# Fitting an antibody to an S4 domain protein

An exposed run of strands and loops poses a mixed chemical problem: hydrophobic side chains need covering, while the charges and backbone groups among them need partners to replace water. The target here was an RNA-binding S4 domain-containing protein from Blastocatellia, possibly just one domain of it. All structures and binding effects below, however plausible, are predictions rather than measurements.

Target: MRLDLFLKISRLIPRRSLAQRFCDSGQIFVNGMVARSAKNVKAGDLIEIRAREEIRVYRIESVPISKQISKGDAANITLLISQSALPIFLSP

Starting antibody Fv: VH: EVKLVESGGDLVKPGGSLKLSCAASGFTFSDFFMSWVRQTPDKRLEWVATILEDGSRTYYPDSVKGRFTISRDNAKNTLYLQMSSLKSEDTAMYYCARGVFLAAPYFDYWGQGTTVTVSS VL: DIELTQSPSSLTVTAGEKVTMSCKSSQSLLLPNNIINALTWYQQKPGQPPKLLIYWASTRHSGVPDRFTGSGSGRDFTLTISSVQAEDLAVYYCQNGLLGSITFGAGTKLELK

A model of the two together, with the target as the first chain:
């Protein structure tokens, strides 16, 4: 399944156009490597998402066959591994 | 192929300033966070600075905070380290390093380094 | 700050021997939810920059020979070389990869008789 569609159906980034923009700006990494919206993902892959103020890491538990799944099912196809504030080390 | 080439190392006196450069090629530079890591004469490795892909955030250990500034020019595929108020403890080989996976960072490619000597 | 203690500081061995070296962390390097150990191993040959060997405790970087094995979890990590070759003469460093606190061990120097 394409990364951008997976981000949408898993509700990690619930709008596909926004998921594509995150990929295009280099904010999505799969297994430590920057990933474009068309990258195929599979169970066991690690997704790092860099938002403005935080980093979240998810493991893919399953990739559904359907492109539409319930909110409850969407919560079960990923596991949150880490959620950290971006450290603010300020030097003048 | 991924290539990182540091330059600008020199002999400077304490209190002096120096700007290091790292020319990157063989990859999309703006996709990677970048770091400077130094190796002191006793061969210890010390992290010096990190800059995110878009330059939006920078990180430093206390030992260099306020004296060193990391920057990048993504249009020129170049990483910089501006050093000021240099001390003898800053004497080291300075490496440019490409970072991977910011949540659990490691450096998959390193340059050859450039030598900074701070001496009276 | 996270301290990494590497032992031994140096080893002298004969080619073909198995070598084991340790990196111990003052804090757990296991990310929340117990999946990634943020511990990296580098090899530095004389006159060269460090090179990535193993990341996330046990994953070999591309091109690293199978004789290099990383293991361990939490605070205790091991690098094993199953049959040392002459080209393995180097200093080996571990690195913590916890966000905002990158530190390195002092290194283990591998020498051949």
């Amino acid at each position: 399944m394409r990364l951008d569609l997976f981000l949408k159906i898993s509700r990690l980034i619930p709008r596909r156009s926004l998921a594509q923009r995150f990929c295009d700006s280099g904010q999505i990494f799969v297994n430590g490597m920057v990933a474009r919206s068309a990258k195929n993902v599979k169970a066991g892959d690690l997704i790092e998402i860099r938002a403005r103020e935080e980093i979240r890491v998810y493991r893919i538990e399953s990739v559904p066959i359907s492109k539409q799944i319930s909110k409850g099912d969407a919560a079960n196809i990923t596991l949150l591994i880490s959620q950290s504030a971006l450290p603010i080390f300020l030097s003048p | 192929e991924v290539k990182l080439v540091e330059s600008g190392g020199d002999l400077v006196k304490p209190g002096g300033s120096l700007k290091l450069s790292c020319a990157a090629s063989g990859f999309t530079f703006s996709d990677f966070f970048m770091s400077w890591v130094r190796q002191t004469p006793d061969k210890r490795l010390e992290w010096v600075a990190t800059i995110l892909e878009d330059g939006s955030r920078t990180y430093y250990p206390d030992s260099v905070k306020g004296r060193f500034t990391i920057s990048r020019d993504n249009a020129k595929n170049t990483l910089y380290l501006q050093m000021s108020s240099l001390k003898s403890e800053d004497t080291a080989m300075y490496y440019c390093a490409r970072g991977v996976f910011l949540a659990a960072p490691y450096f998959d490619y390193w340059g050859q380094g450039t030598t900074v000597t701070v001496s009276s | 700050d996270i301290e990494l203690t590497q032992s031994p500081s140096s080893l002298t061995v004969t080619a073909g021997e198995k070598v084991t070296m340790s990196c111990k962390s003052s804090q757990s390097l296991l990310l929340p939810n117990n999946i990634i150990n943020a511990l990296t191993w580098y090899q530095q040959k004389p006159g060269q920059p460090p090179k990535l060997l193993i990341y996330w405790a046990s994953t070999r970087h591309s091109g690293v020979p199978d004789r290099f094995t990383g293991s361990g979890s939490g605070r205790d990590f091991t690098l094993t070389i199953s049959s040392v070759q002459a080209e393995d003469l180097a200093v080996y460093y571990c690195q913590n990869g916890l966000l905002g606190s990158i530190t390195f061990g002092a290194g283990t120097k591998l020498e051949l008789k």

Numbering is sequential along each chain. Antibody residues carry HC (heavy chain) or LC (light chain); the rest are the target's.

Initially, CDR-H3 lay over Glu48, Ile55 and Val57, CDR-H2 reached Arg50 and the tail around Pro87, and CDR-L1 met Leu79 to Ile81. Each mutant was built on, and compared with, the best design so far, the incumbent.

## HC A103S + A104F, LC P32Y

This mutant was predicted to bind better and became the incumbent. HC Ser103 added a hydrogen bond to Glu48, and HC Phe104 reached Val57 and Ser82, where alanine had made no steady contact. LC Tyr32 packed against Leu80 and Ile81 and paired backbones with Ile81, which proline, lacking an amide hydrogen, had only grazed. The aromatics plausibly covered exposed surface, though credit cannot be divided.

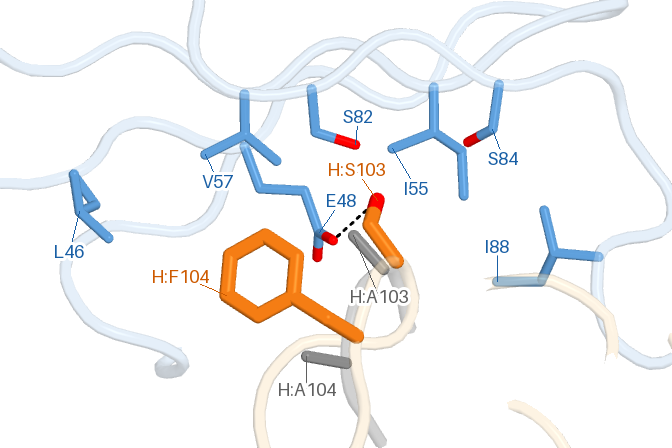
HC A103S and A104F near Glu48, Val57 and Ser82, with old side chains gray, new ones orange and target residues blue. In every panel, a dashed line is a polar contact in that particular model; the description keeps to bonds found in a majority of the models.

## HC T50N + S103A, LC G100L

Together these were predicted to boost binding and were kept. HC Ala103 gave up serine's extra bond but held Glu48 through its backbone, suggesting the hydroxyl was dispensable. LC Leu100 packed on Pro87, replacing glycine's backbone bond to Ile88. HC Asn50 lost threonine's contact with Phe89, while HC Arg57 and HC Tyr59 gained bonds to the tail's backbone.

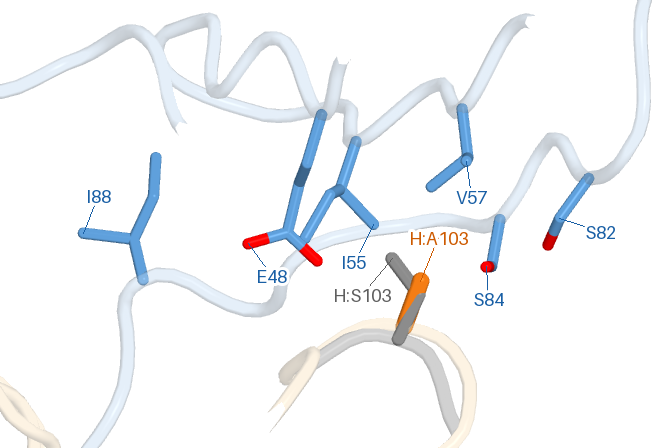
HC S103A beside Glu48 and Ile55.

## HC R57N, LC Y32K

The pair was predicted to diminish binding sharply. HC Arg57 had hydrogen-bonded to the backbone of Arg52, Leu86 and Pro87, and LC Tyr32 had lain along Leu80 to Gln83. Neither replacement made steady contact, so both flanks of the interface lost support.

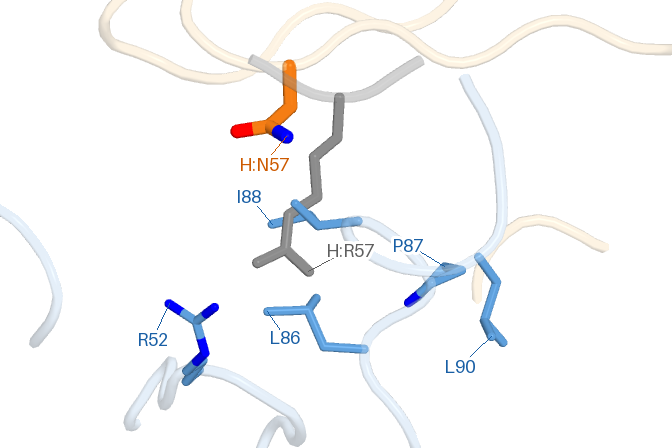
HC R57N near Arg52, Leu86 and Pro87.

## HC R57V, LC I36V

Predicted binding was far worse, and no reliable pose emerged. Valine cannot supply the side-chain hydrogen bonds of HC Arg57, and it also shortened LC Ile36, which had touched Leu46 and Ile81. Either loss could have mattered.

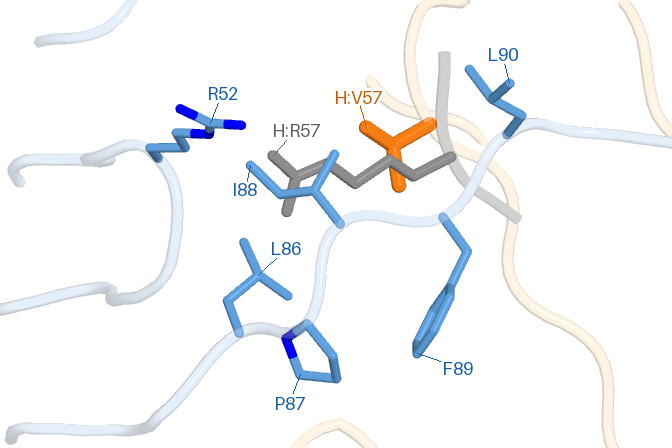
HC R57V with Arg52, Leu86 and Pro87.

## LC L31S + L99W

These changes were predicted to boost binding, giving a new incumbent. LC Leu99 had only brushed Ala85 and Leu86; tryptophan packed against Ile55 and Leu86 and hydrogen-bonded to the Ala85 backbone. An indole suits such a spot, offering a broad face and an NH donor. LC Ser31 kept leucine's contact with Ile81.

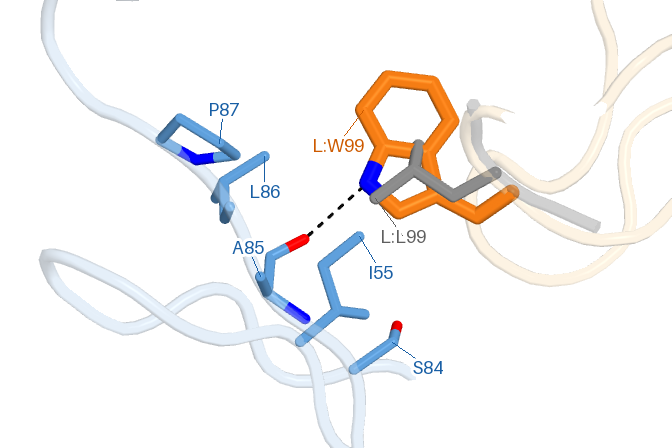
LC L99W among Ile55, Ala85 and Leu86.

## HC Y59G + F104W

This mutant was predicted to bind far worse. HC Trp104 reached the same residues as phenylalanine. HC Gly59 abandoned tyrosine's packing and hydrogen bond at Pro87, pairing with the Phe89 backbone instead. The pose shifted, and HC Arg57 lost its bonds to Arg52 and Leu86.

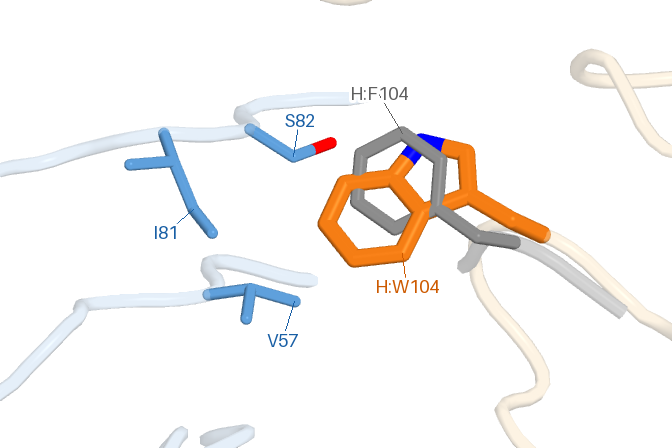
HC F104W against Val57, Ile81 and Ser82.

## HC F32Y + Y59W + A103E

The trio was predicted to diminish binding greatly. HC Tyr32 stayed on Met33, but HC Trp59 lost Pro87 and only skimmed Ile88 and Phe89. HC Glu103 bonded to Ser82 and Ser84 while forfeiting the backbone bond to Glu48, a neighbor likely to repel another carboxylate.

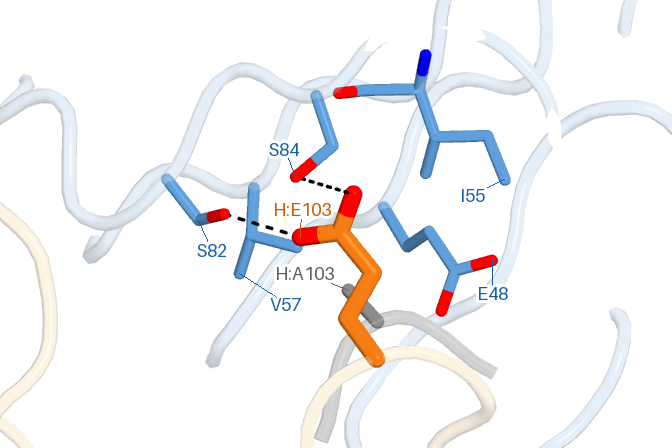
HC A103E near Glu48, Ser82 and Ser84.

## HC R57M, LC N33L + I36Y

Much worse binding was predicted, with no trustworthy pose. Methionine and leucine removed the polar groups through which HC Arg57 and LC Asn33 had bonded to target backbone, the latter at Leu80. LC Tyr36 also added bulk where isoleucine had met Ile81.

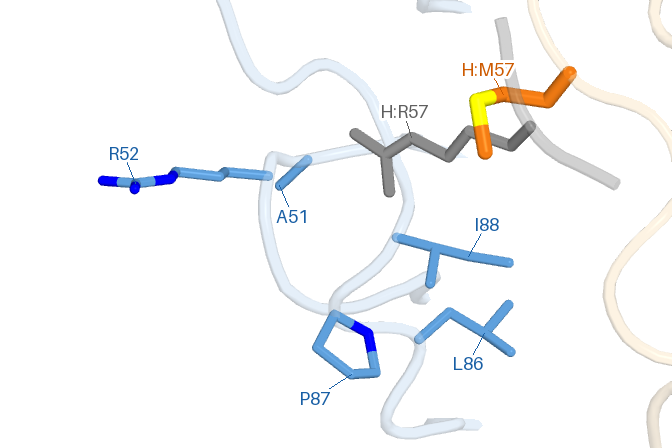
HC R57M near Arg52 and Leu86.

## HC Y59L, LC S31I + I35K

These were predicted to diminish binding substantially. HC Leu59 exchanged Pro87 for Phe89, and LC Ile31 stayed on Ile81. LC Lys35 lost isoleucine's contacts with Arg59, Leu79 and Ile81, an unwelcoming patch for positive charge. Nearby, LC Tyr32 lost its backbone pairing.

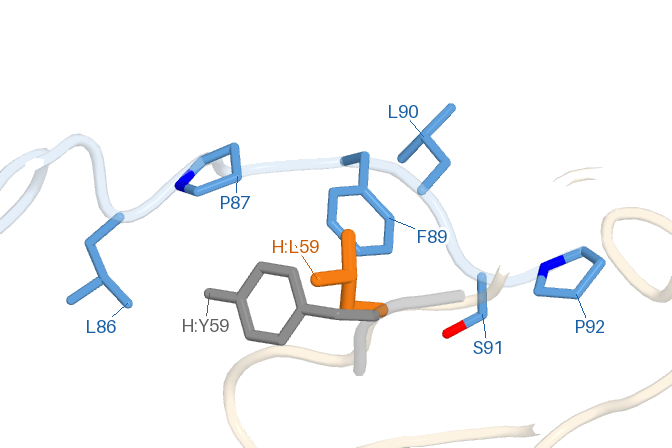
HC Y59L beside Pro87 and Phe89.

## HC F32H + Y59V + L102F

The mutant was predicted to bind much worse. HC His32 retained Met33, while HC Val59 left Pro87 for Phe89. HC Phe102 added packing on Leu86 but lost leucine's backbone bond to Glu48. The new packing apparently could not repay the missing hydrogen bonds.

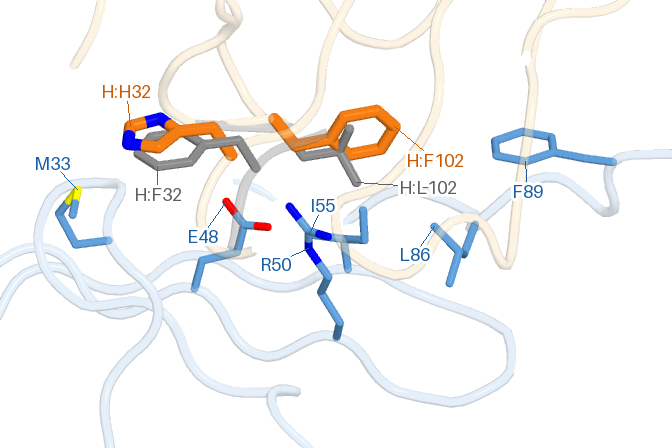
HC L102F and F32H with Met33, Glu48, Arg50 and Leu86.

## HC L52E + L102F, LC Y32F

Predicted binding fell steeply. HC Glu52 formed a salt bridge with Arg50, which leucine had hardly touched, but HC Phe102 again lost the Glu48 bond, along with Ile55. LC Phe32 kept the backbone pairing yet packed only on Leu80. HC Arg57 and HC Tyr59 also lost bonds to the tail.

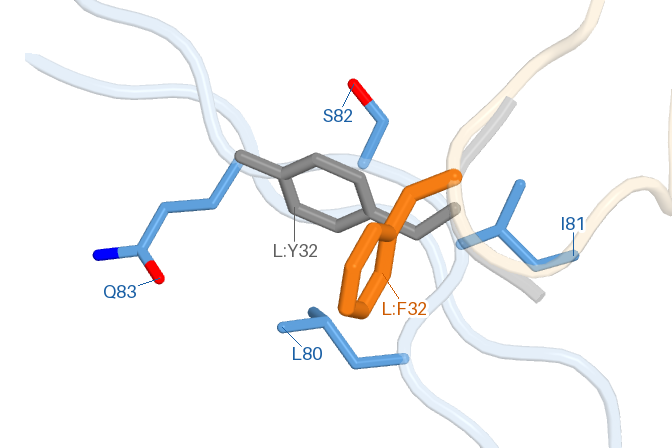
LC Y32F along Leu80, Ile81 and Ser82.

## HC R57N, LC Y32K

Retried on the newer incumbent, this pair was predicted to bind worse. HC Asn57 bonded to the Pro87 backbone in place of arginine's links to Arg52 and Leu86, and LC Lys32 kept most of tyrosine's contacts. That may explain the milder penalty, although HC Ala103 lost its Glu48 bond.

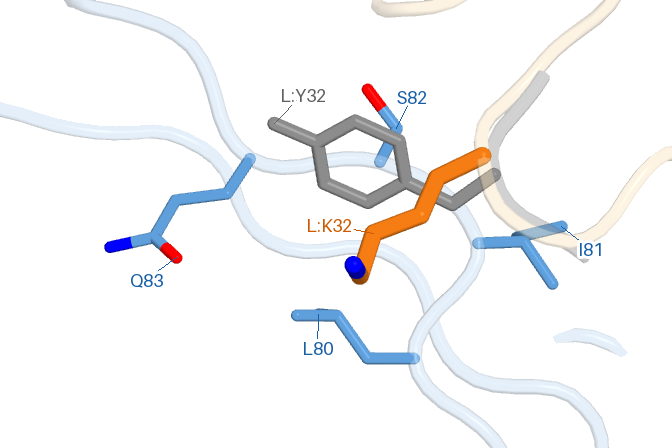
LC Y32K beside Leu80 and Ile81.

## LC S31L + W99S

These changes were predicted to diminish binding severely. LC Leu31 only grazed Ile81, and LC Ser99 lost everything tryptophan had held at Ile55, Ala85 and Leu86. This supports a role for the indole, though LC position 31 changed too.

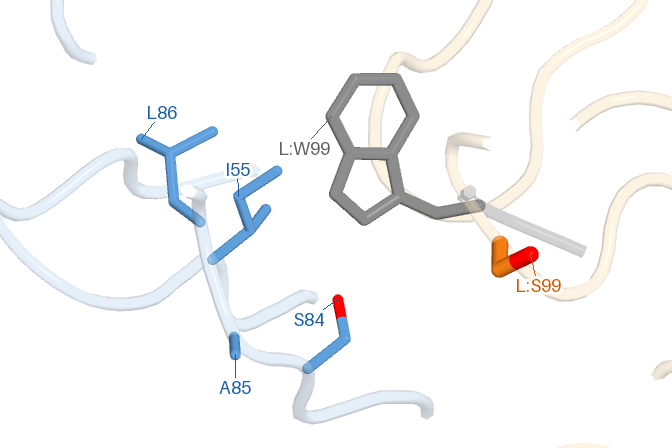
LC W99S near Ile55, Ala85 and Leu86.

## HC E53S + V100H

This pair was predicted to bind far worse, leaving the pose uncertain. HC Glu53 had packed on Phe29 and formed a salt bridge with Arg50, whereas HC Val100 had merely brushed Gly32. Losing the charge is a likely cause, but the bulkier histidine cannot be excluded.

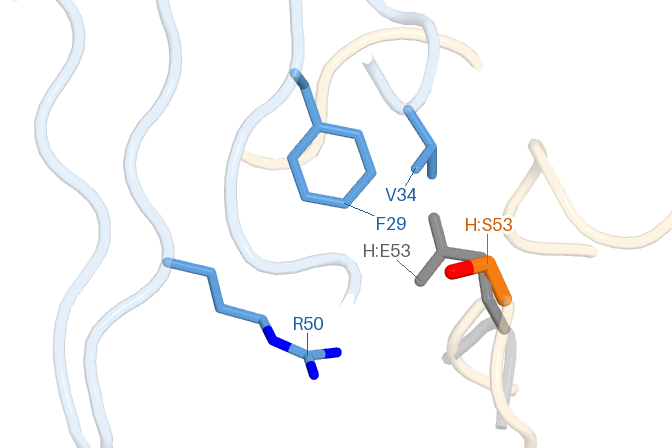
HC E53S near Phe29 and Arg50.

## LC I35Y + I36W

A large loss of binding was predicted. Both aromatics kept the isoleucines' partners, and LC Trp36 added Leu46. However, LC Tyr32 lost packing on Ile81 and Ser82, and LC Asn33 on Leu79, suggesting that the rings crowded their own loop.

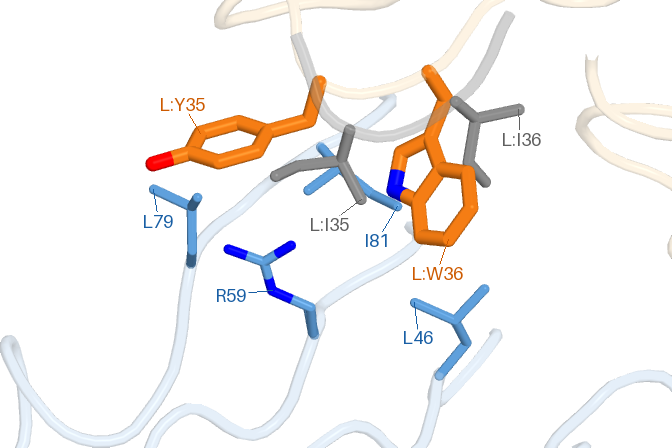
LC I35Y and I36W over Leu46, Arg59, Leu79 and Ile81.

## HC N50T, LC N34D

The pair was predicted to boost binding and was kept. Neither position steadily touched the target before or after, so contacts do not explain the gain.

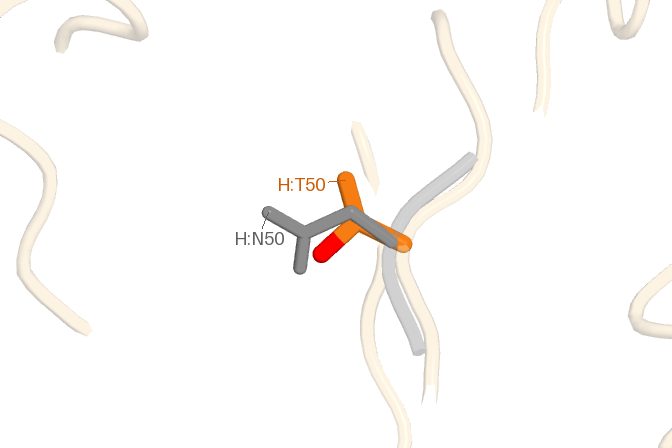
HC N50T, with no target residue close enough to draw.

## The final design

That mutant was the best overall, predicted to bind far better than the start, with a confidently modelled interface. It carried HC A104F and LC L31S + P32Y + N34D + L99W + G100L.

Final Fv: VH: EVKLVESGGDLVKPGGSLKLSCAASGFTFSDFFMSWVRQTPDKRLEWVATILEDGSRTYYPDSVKGRFTISRDNAKNTLYLQMSSLKSEDTAMYYCARGVFLAFPYFDYWGQGTTVTVSS VL: DIELTQSPSSLTVTAGEKVTMSCKSSQSLLSYNDIINALTWYQQKPGQPPKLLIYWASTRHSGVPDRFTGSGSGRDFTLTISSVQAEDLAVYYCQNGLWLSITFGAGTKLELK

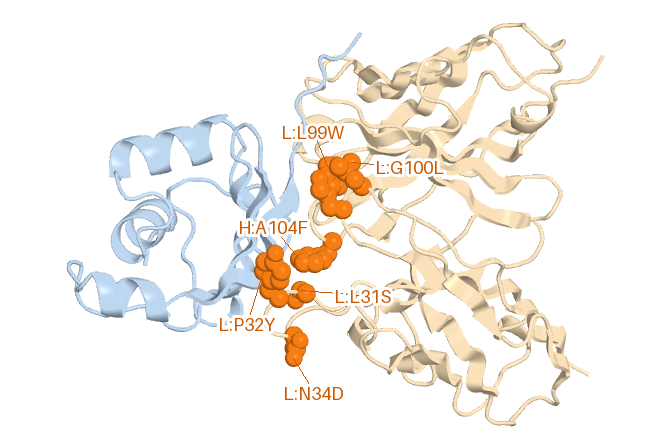
The final complex, target pale blue and antibody pale orange, with side chains that differ from the start as orange spheres.

## What this target wants

Because changes came in groups, preferences at single positions remain inferences. The predictions favored hydrophobic cover combined with hydrogen bonds to target backbone: HC Phe104 over Val57 and Ile81, LC Tyr32 and LC Asn33 along Leu80 and Ile81, LC Trp99 at Ile55, Ala85 and Leu86, and LC Leu100 on Pro87. They also favored keeping a long donor at HC Arg57, a hydrogen-bonding ring at HC Tyr59, and an acid at HC Glu53 opposite Arg50. In CDR-H3, leucine at HC 102 and a small residue at HC 103 preserved backbone bonds to Glu48.

The predictions argued against an acid beside Glu48, a ring at HC 102, lysine at LC 32 or LC 35, and aromatics replacing the isoleucines at LC 35 and LC 36. New contacts were generally poor compensation when established backbone hydrogen bonds were lost.